Nanobody design against a Microbacterium HNH endonuclease signature motif containing protein

Target sequence: MLSPRNRGDSSATRRASMSSAIPAKVRRAVAERSGGQCERCFSAGPLELHHRKFRSRGGKHTVENLVALCGWGNHTGCHGKAHTDGDGGWSVHSWDNPRHIPVRDDAGRLWWLLPNATRQEVTEPPF

Starting nanobody, numbered sequentially rather than by an antibody scheme: DVQLVESGGGLVQPGGSLRLSCAASESSLSRYVIAWYRQGPGEQRELVAVIFSGGSTYYADSVKGRFTISRDNAKNMVYLLMSNLRPEDTAVYYCNRLTPDPWGQGTQVTVSS

The two are predicted to dock like this:
């Protein structure tokens, strides 16, 4: 039996090896990268964090996988678009590495999302 | 195991057109982001165009309005239609899945009068 209390991390509040909550450091880093604006359309309204590779597909709580998007509850705004049609890198497949899949914003620019919580306009291959 | 093969290059006059092809022998291209890059003499490889799996596209400023990237899923092909070609477009053109796969041999495009 795999009891969360038996797994010995420094935080006994974790019930499984994978946290369902995005760490505060990661949330802050993505917010700082976004500058308080939707990373796709630049709306300054309320933002939600979206996993480009869905957690159900093995997506992780990383700055290269997470984007700040406008909209509510996976149904409206750019967040809703990412769930219904994630074209342009806003959702990716289970076999993709989010670091290797750029995003295309509504201004037509293409960006790598880097592990240091910055974005870099794509001009050369990532390797 | 995945090999991308570029073809369709050649010698063309300024103002002319060519269509480049990107083919894969063993894996579906339809699920991948595909990019065209080019490398001119003595230059670094530069991004030309991208097509996402959902059909969204991107073009470098130097080719916008002249080049069109497209995908034919039935033939498992990605194309780069190049129109109104200029001498500055002379380069070896490569396609890539934006993964650390080996680059192919590329296809030479030479725009010269």
């Amino acid at each position: 039996m795999l009891s969360p209390r038996n797994r010995g991390d420094s935080s006994a509040t974790r019930r499984a090896s994978m946290s369902s909550a995005i760490p505060a450091k990661v949330r802050r880093a993505v917010a700082e990268r976004s500058g308080g604006q939707c990373e796709r359309c630049f709306s300054a309204g309320p933002l939600e964090l979206h996993h480009r590779k869905f957690r159900s597909r093995g997506g992780k709580h990383t700055v290269e996988n997470l984007v700040a998007l406008c909209g509510w509850g996976n149904h409206t705004g750019c967040h809703g678009k990412a769930h219904t049609d994630g074209d342009g890198g806003w959702s990716v497949h289970s076999w993709d590495n989010p670091r290797h899949i750029p995003v295309r914003d509504d201004a037509g620019r293409l960006w790598w999302l880097l592990p240091n919580a910055t974005r870099q306009e794509v001009t050369e291959p990532p390797f | 195991d995945v090999q991308l093969v570029e073809s369709g290059g050649g010698l063309v006059q300024p103002g002319g057109s060519l269509r480049l092809s990107c083919a894969a022998s063993e894996s579906s291209l339809s699920r991948y982001v595909i990019a065209w890059y080019r490398q001119g003499p003595g230059e670094q490889r530069e991004l030309v165009a991208v097509i996402f799996s959902g059909g969204s596209t991107y073009y470098a400023d130097s080719v916008k309005g002249r080049f069109t990237i497209s995908r034919d899923n039935a033939k498992n092909m990605v194309y780069l239609l190049m129109s109104n070609l200029r001498p500055e477009d002379t380069a070896v053109y490569y396609c890539n899945r934006l993964t650390p796969d080996p680059w192919g041999q590329g296809t030479q495009v030479t725009v010269s009068s």

All structures and binding outcomes here are computational predictions, not measured results.

1. The first mutant is F52R/S56N/Y58F, all in CDR2. In the starting design, which serves as the reference, F52 rests against target G88, G89, P102, R104 and L110, S56 hydrogen-bonds through its backbone to target D87, and Y58 lies on target L110. The mutant is far less likely to bind, by the model, which cannot place it reliably. Putting an arginine beside target R104 may be costly, though any of the changes could contribute.

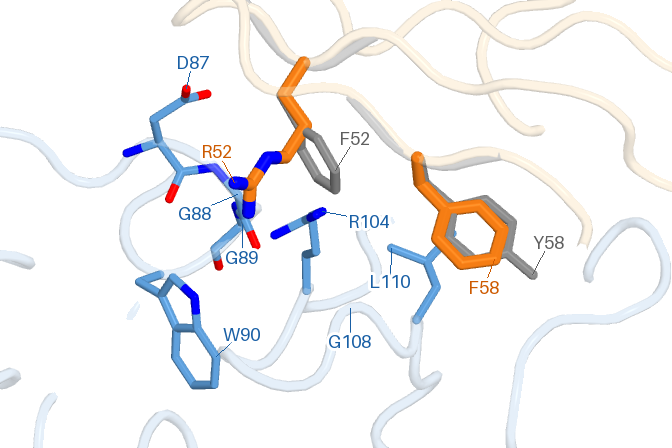
F52R and Y58F overlaid on the reference pose near target D87, R104 and L110, with old side chains gray, new ones orange and target residues blue. Dashes in these pictures mark polar contacts in a single prediction; only those that persist from model to model count as bonds in the text.

2. S28I/L98A/T99F alters CDR1 and CDR3. Binder S28 has no consistent contact, L98 sits against target P102 and W112, and T99 only grazes target F127. The result is a large predicted loss, with no dependable binding geometry. Alanine would leave much of the leucine's nonpolar space empty, which is a plausible cause, but the changes are not tested separately.

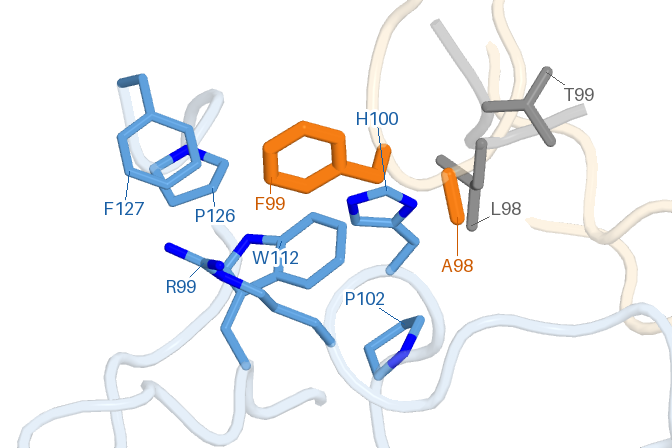
L98A and T99F with target H100, P102, W112 and F127.

3. In Y32F/F52G/T57I, the original Y32 touches target W95, F52 covers the patch from target G88 and G89 to L110, and the T57 backbone bonds to target R104. This mutant is far inferior by the score, and its position on the target is uncertain. Removing the entire F52 side chain is the most obvious suspect, since the other changes keep an aromatic ring at 32 and a branched residue at 57.

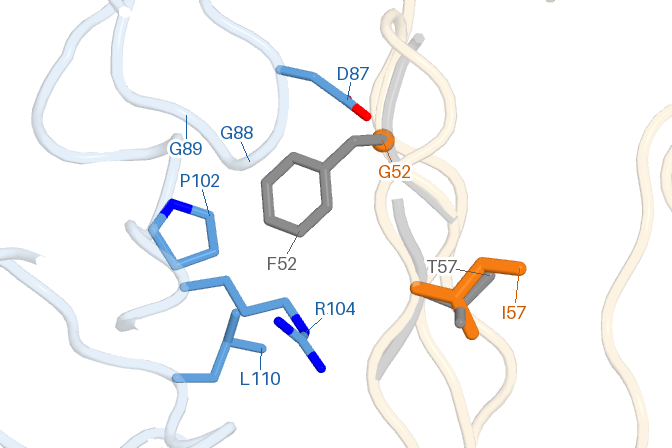
F52G and T57I overlaid on the reference pose near target G88, P102, R104 and L110.

4. Y32Q/P100R replaces the CDR1 tyrosine on target W95 and the CDR3 proline on target F127. The score is essentially level, and the reference is kept. Binder Q32 makes no lasting contact, while R100 still lies against F127, perhaps using the nonpolar stem of its side chain. Neither original residue appears essential, unless the effects cancel.

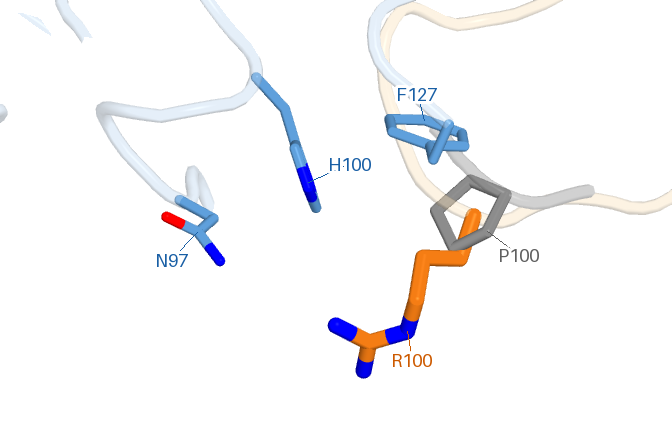
P100R with target N97, H100 and F127.

5. S56D changes a CDR2 serine that touches target D87 and bonds to it through the backbone. The mutant is more likely to bind, by the model, and becomes the reference. D56 keeps both interactions and also reaches target G88, while binder P100 now meets target H100. The added contact may outweigh having a negative charge close to D87. The nearby positive charge of target R104 could also help, although no salt bridge appears in this structure.

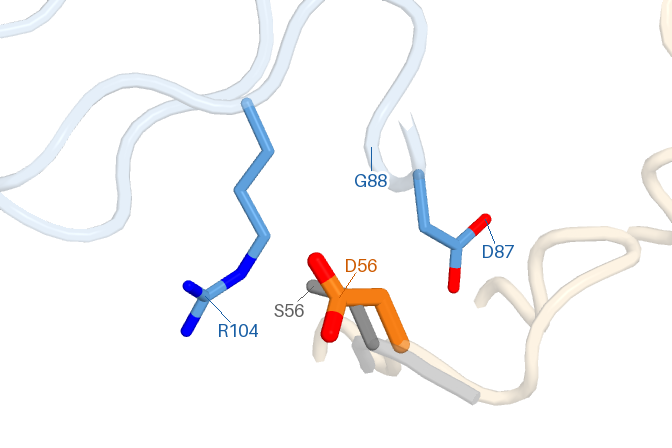
S56D with target D87, G88 and R104.

6. Next comes F52L/G54P. Binder F52 spans target G88, G89, P102, R104 and L110, and the G54 backbone bonds to target D87. A large predicted loss follows, and the model settles on no clear pose. Leucine lacks the flat face of phenylalanine, while proline restricts the turn and has no amide hydrogen to donate. Either could disrupt the way CDR2 meets the target.

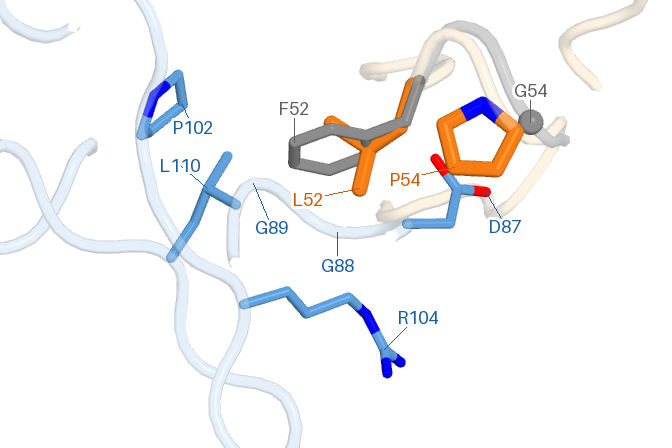
F52L and G54P overlaid on the reference pose near target D87, G88, R104 and L110.

7. G54H/D56Y changes two residues whose backbones bond to target D87, with D56 also lying against D87 and G88. By the score, it is far inferior to the reference. No trustworthy complex emerges to show why. Two rings may crowd this turn, or the loss of the aspartate introduced in mutant 5 may matter.

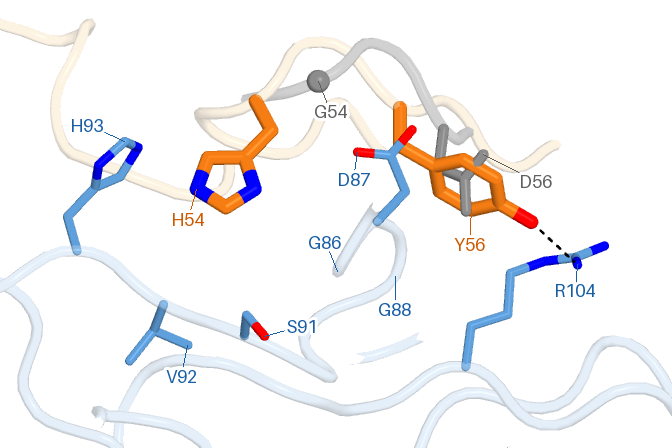
G54H and D56Y with target D87, G88, H93 and R104.

8. L98P acts alone on the CDR3 leucine that contacts target P102 and W112. The model rates this mutant much less likely to bind. P98 loses both partners and touches target H100 instead. Binder D56 gains a salt bridge to target R104, but this does not rescue the design. Proline probably reaches too little of the nonpolar surface and may reshape CDR3, which fits the suspicion about alanine in mutant 2.

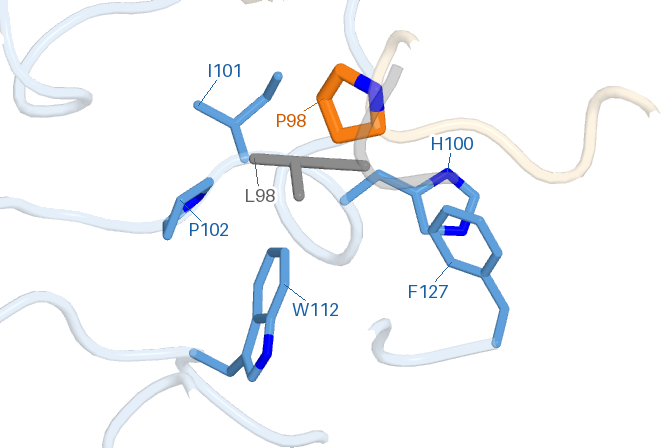
L98P with target H100, P102 and W112.

9. Y58D puts an aspartate in place of the CDR2 tyrosine resting on target L110. This single change brings a large predicted loss and leaves the binding mode unresolved. A short, charged side chain is likely a poor substitute for a ring against leucine, even with target R104 in the neighborhood.

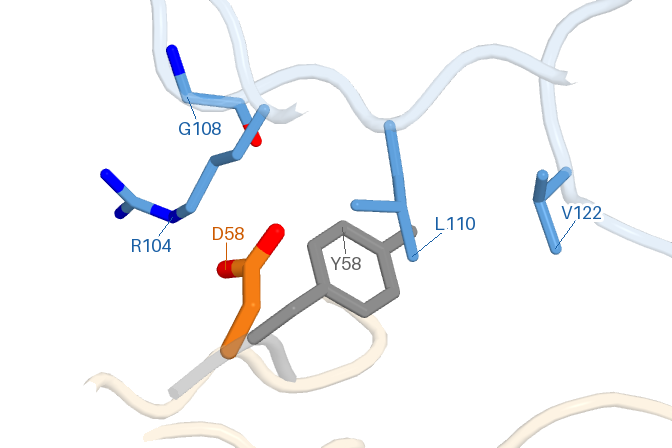
Y58D overlaid on the reference pose near target R104, G108 and L110.

10. F52H/G54A revisits the phenylalanine on the target's G88, G89, P102, R104 and L110 patch, together with the glycine bonded to target D87. The mutant is far inferior by the score and has no reliable pose. Histidine keeps a ring but is smaller and more polar, so it may suit this patch poorly. This pair alone cannot separate that effect from the added methyl group at 54.

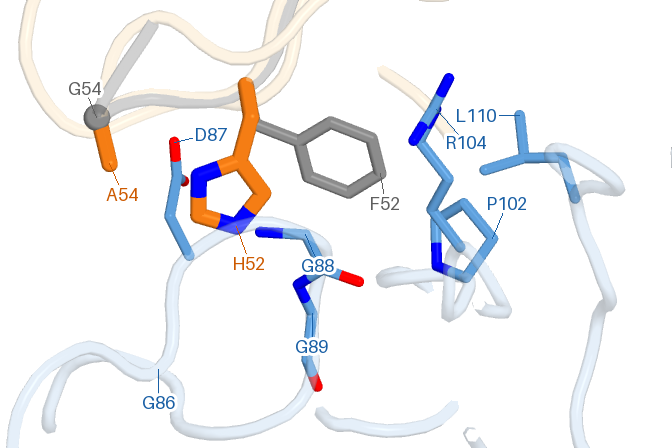
F52H and G54A overlaid on the reference pose near target D87, G88, R104 and L110.

11. R31L/S53N/D56N spans CDR1 and CDR2. In the reference, R31 lies on target W95, S53 hydrogen-bonds to target H93, and D56 engages target D87 and G88. Binding is far less likely, by the model, and no convincing arrangement is found. Arginine can lie favorably across a tryptophan ring, and asparagine may be too long for the H93 bond. The charge at 56 is removed as well, so the cause stays open.

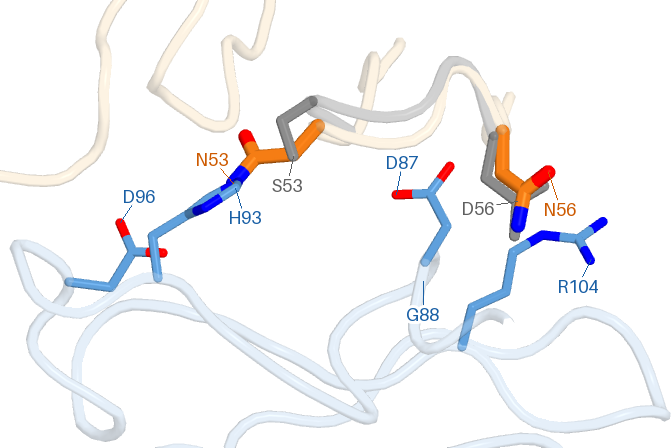
S53N and D56N overlaid on the reference pose near target D87, H93 and R104.

12. S53T/G55N/T99W changes the serine bonded to target H93, the glycine whose backbone bonds to target D87, and the CDR3 threonine that just brushes target H100 and F127. It gives a large predicted gain and becomes the reference. T53 and N55 preserve the earlier bonds. Binder W99 spreads across target R99, H100, W112, P126 and F127 and hydrogen-bonds to H100, while binder P100 picks up P126. Binder V33 loses target I101, and F52 loses target G89 and P102. Filling underused surface with the large indole ring is the likeliest explanation, though the CDR2 changes may share the credit.

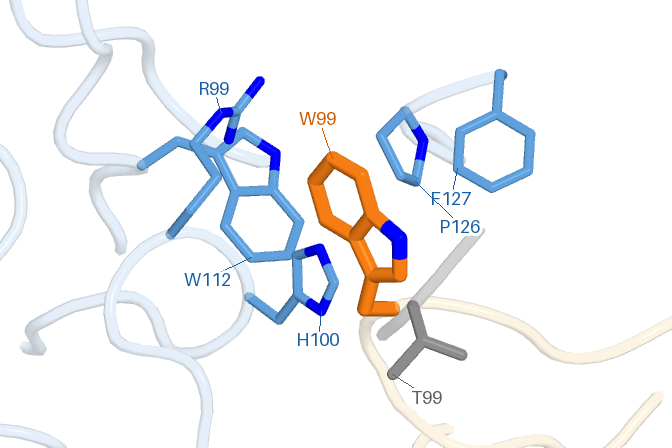
T99W with target R99, H100, W112, P126 and F127.

13. Y58R swaps the tyrosine on target L110 for a long, positively charged residue. The mutant is far inferior by the score, and the model cannot position it with confidence. Repulsion from target R104 is possible. However, aspartate also fares badly here, so loss of the tyrosine's fit against L110 is the simpler shared explanation.

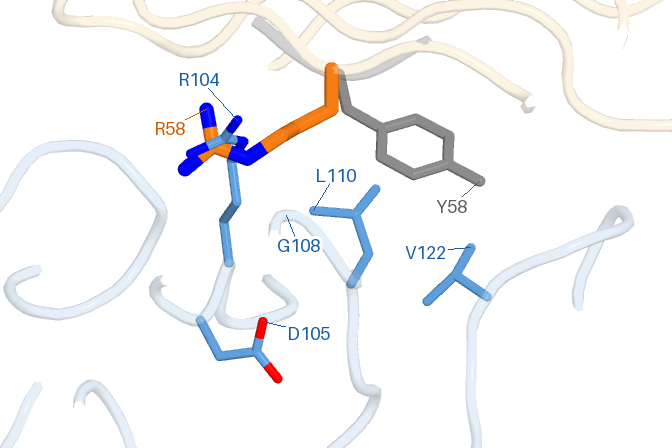
Y58R overlaid on the reference pose near target R104, G108 and L110.

14. G54A/L98I involves the glycine bonded to target D87 and the leucine against target P102 and W112. The pair yields a predicted gain and is carried forward as the reference. A54 retains the backbone bond and adds packing against D87, and I98 keeps the leucine's partners. Binder V33 regains target I101, and F52 regains target G89. A snugger fit may explain the gain, but neither change is isolated. Since alanine is accepted here, F52H becomes the stronger suspect in mutant 10.

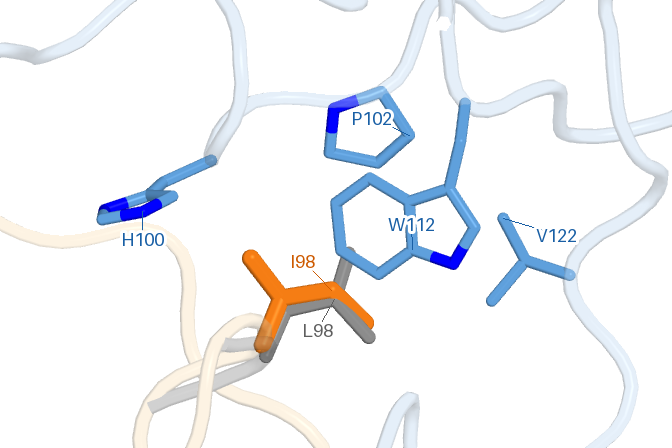
L98I with target H100, P102 and W112.

15. R31K/V50I makes two chemically conservative changes. Binder R31 lies against target W95 and bonds to it through the backbone, while V50 touches target L110. The mutant is much less likely to bind, by the model, and its placement is unreliable. Lysine keeps the charge but lacks arginine's flat end group, and isoleucine may overfill the space beside L110. Which matters more is unknown.

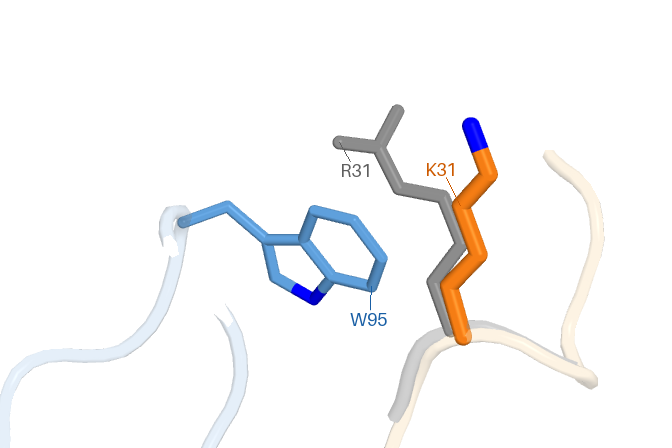
R31K overlaid on the reference pose beside target W95.

16. Y58N replaces a tyrosine that now contacts both target G108 and L110. The outcome is a large predicted loss. N58 leaves those residues for target R104, and binder A54 and N55 lose their backbone bonds to target D87, along with the packing of A54. With acidic, basic and neutral polar replacements all faring poorly, the ring seems to help hold CDR2 in place as well as cover L110.

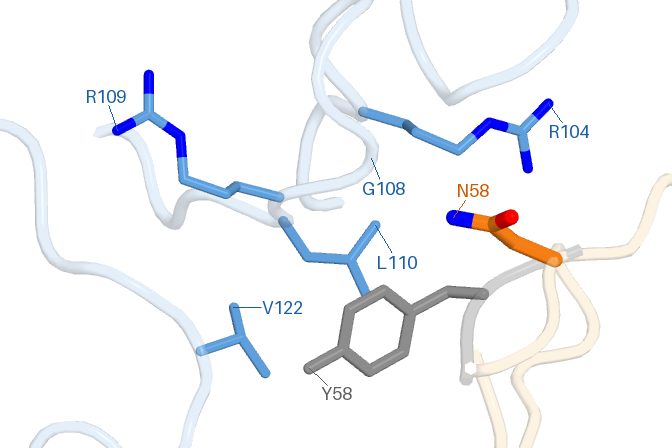
Y58N with target R104, G108 and L110.

17. A54K lengthens the residue that touches target D87 and bonds to it through the backbone. There is no appreciable predicted change, so the reference stands. K54 keeps these interactions and adds a hydrogen bond to the backbone of target D85. That bond may be too exposed to water to add much. Position 54 evidently has room for a long, flexible side chain, so size alone there is unlikely to explain mutant 7.

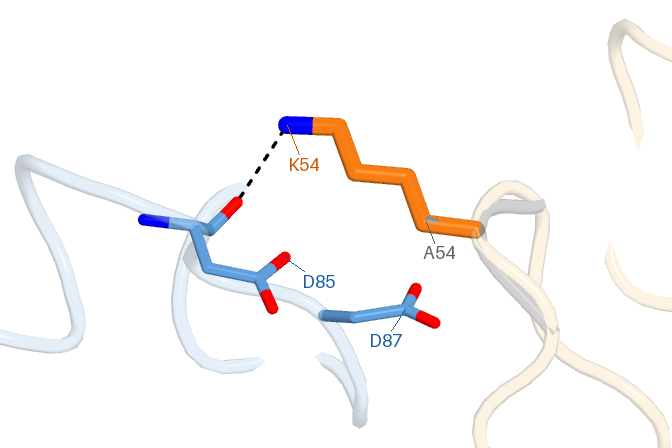
A54K with target D85 and D87.

18. D56A/W99Y alters both CDR2 and CDR3. In the reference, D56 contacts target D87 and G88 and now forms a salt bridge with target R104. Binder W99 covers target R99, H100, W112, P126 and F127, with a hydrogen bond to H100. The mutant is inferior by the score and is not kept. A56 holds on to D87 but loses G88 and the salt bridge. Y99 keeps most of the packing but loses target R99 and the hydrogen bond, and binder F52 loses target G89. Either smaller side chain could account for the decline.

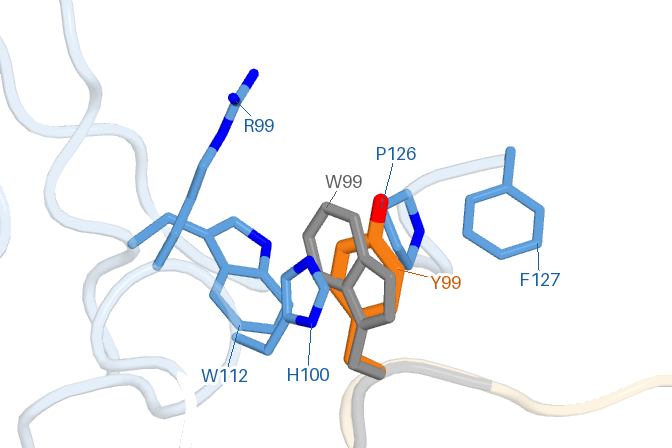
W99Y with target R99, H100, W112, P126 and F127.

The best design is mutant 14, which carries S53T/G54A/G55N/S56D/L98I/T99W. It is far more likely to bind than the starting nanobody, by the model, and its interface is predicted with confidence.

Final sequence: DVQLVESGGGLVQPGGSLRLSCAASESSLSRYVIAWYRQGPGEQRELVAVIFTANDTYYADSVKGRFTISRDNAKNMVYLLMSNLRPEDTAVYYCNRIWPDPWGQGTQVTVSS

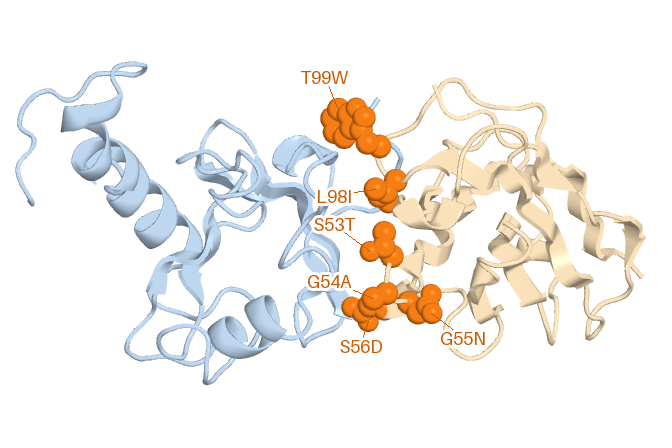
The final complex, with the target pale blue, the binder pale orange and the side chains that differ from the start as orange spheres.

The predictions favor a CDR2 turn that presents its backbone to target D87 across binder positions 53 to 56, with T57 bonded to target R104. Threonine or serine at 53 reaches target H93, and 54 accepts glycine, alanine or lysine. Aspartate at 56 is the only improvement traced to a single change, and it pairs with R104 in the final structure. On either side of the turn, the model prefers F52 and Y58 against the surface around target L110. The evidence is firmer for Y58, because F52 is only ever changed in combination.

In CDR3, the predictions favor leucine or isoleucine at 98 against target P102 and W112, and tryptophan at 99 across the target's H100, W112, P126 and F127 surface. Binder R31 on target W95 and V50 on L110 are best retained, whereas 32 and 100 appear more forgiving. Framework Y37, R45, L47 and W103 meet the target's V122, T123 and P125 and remain untested. The clearest things to avoid are proline at 98 and charged or small polar residues at 58. Replacing F52 or putting proline at 54 also looks risky in the model.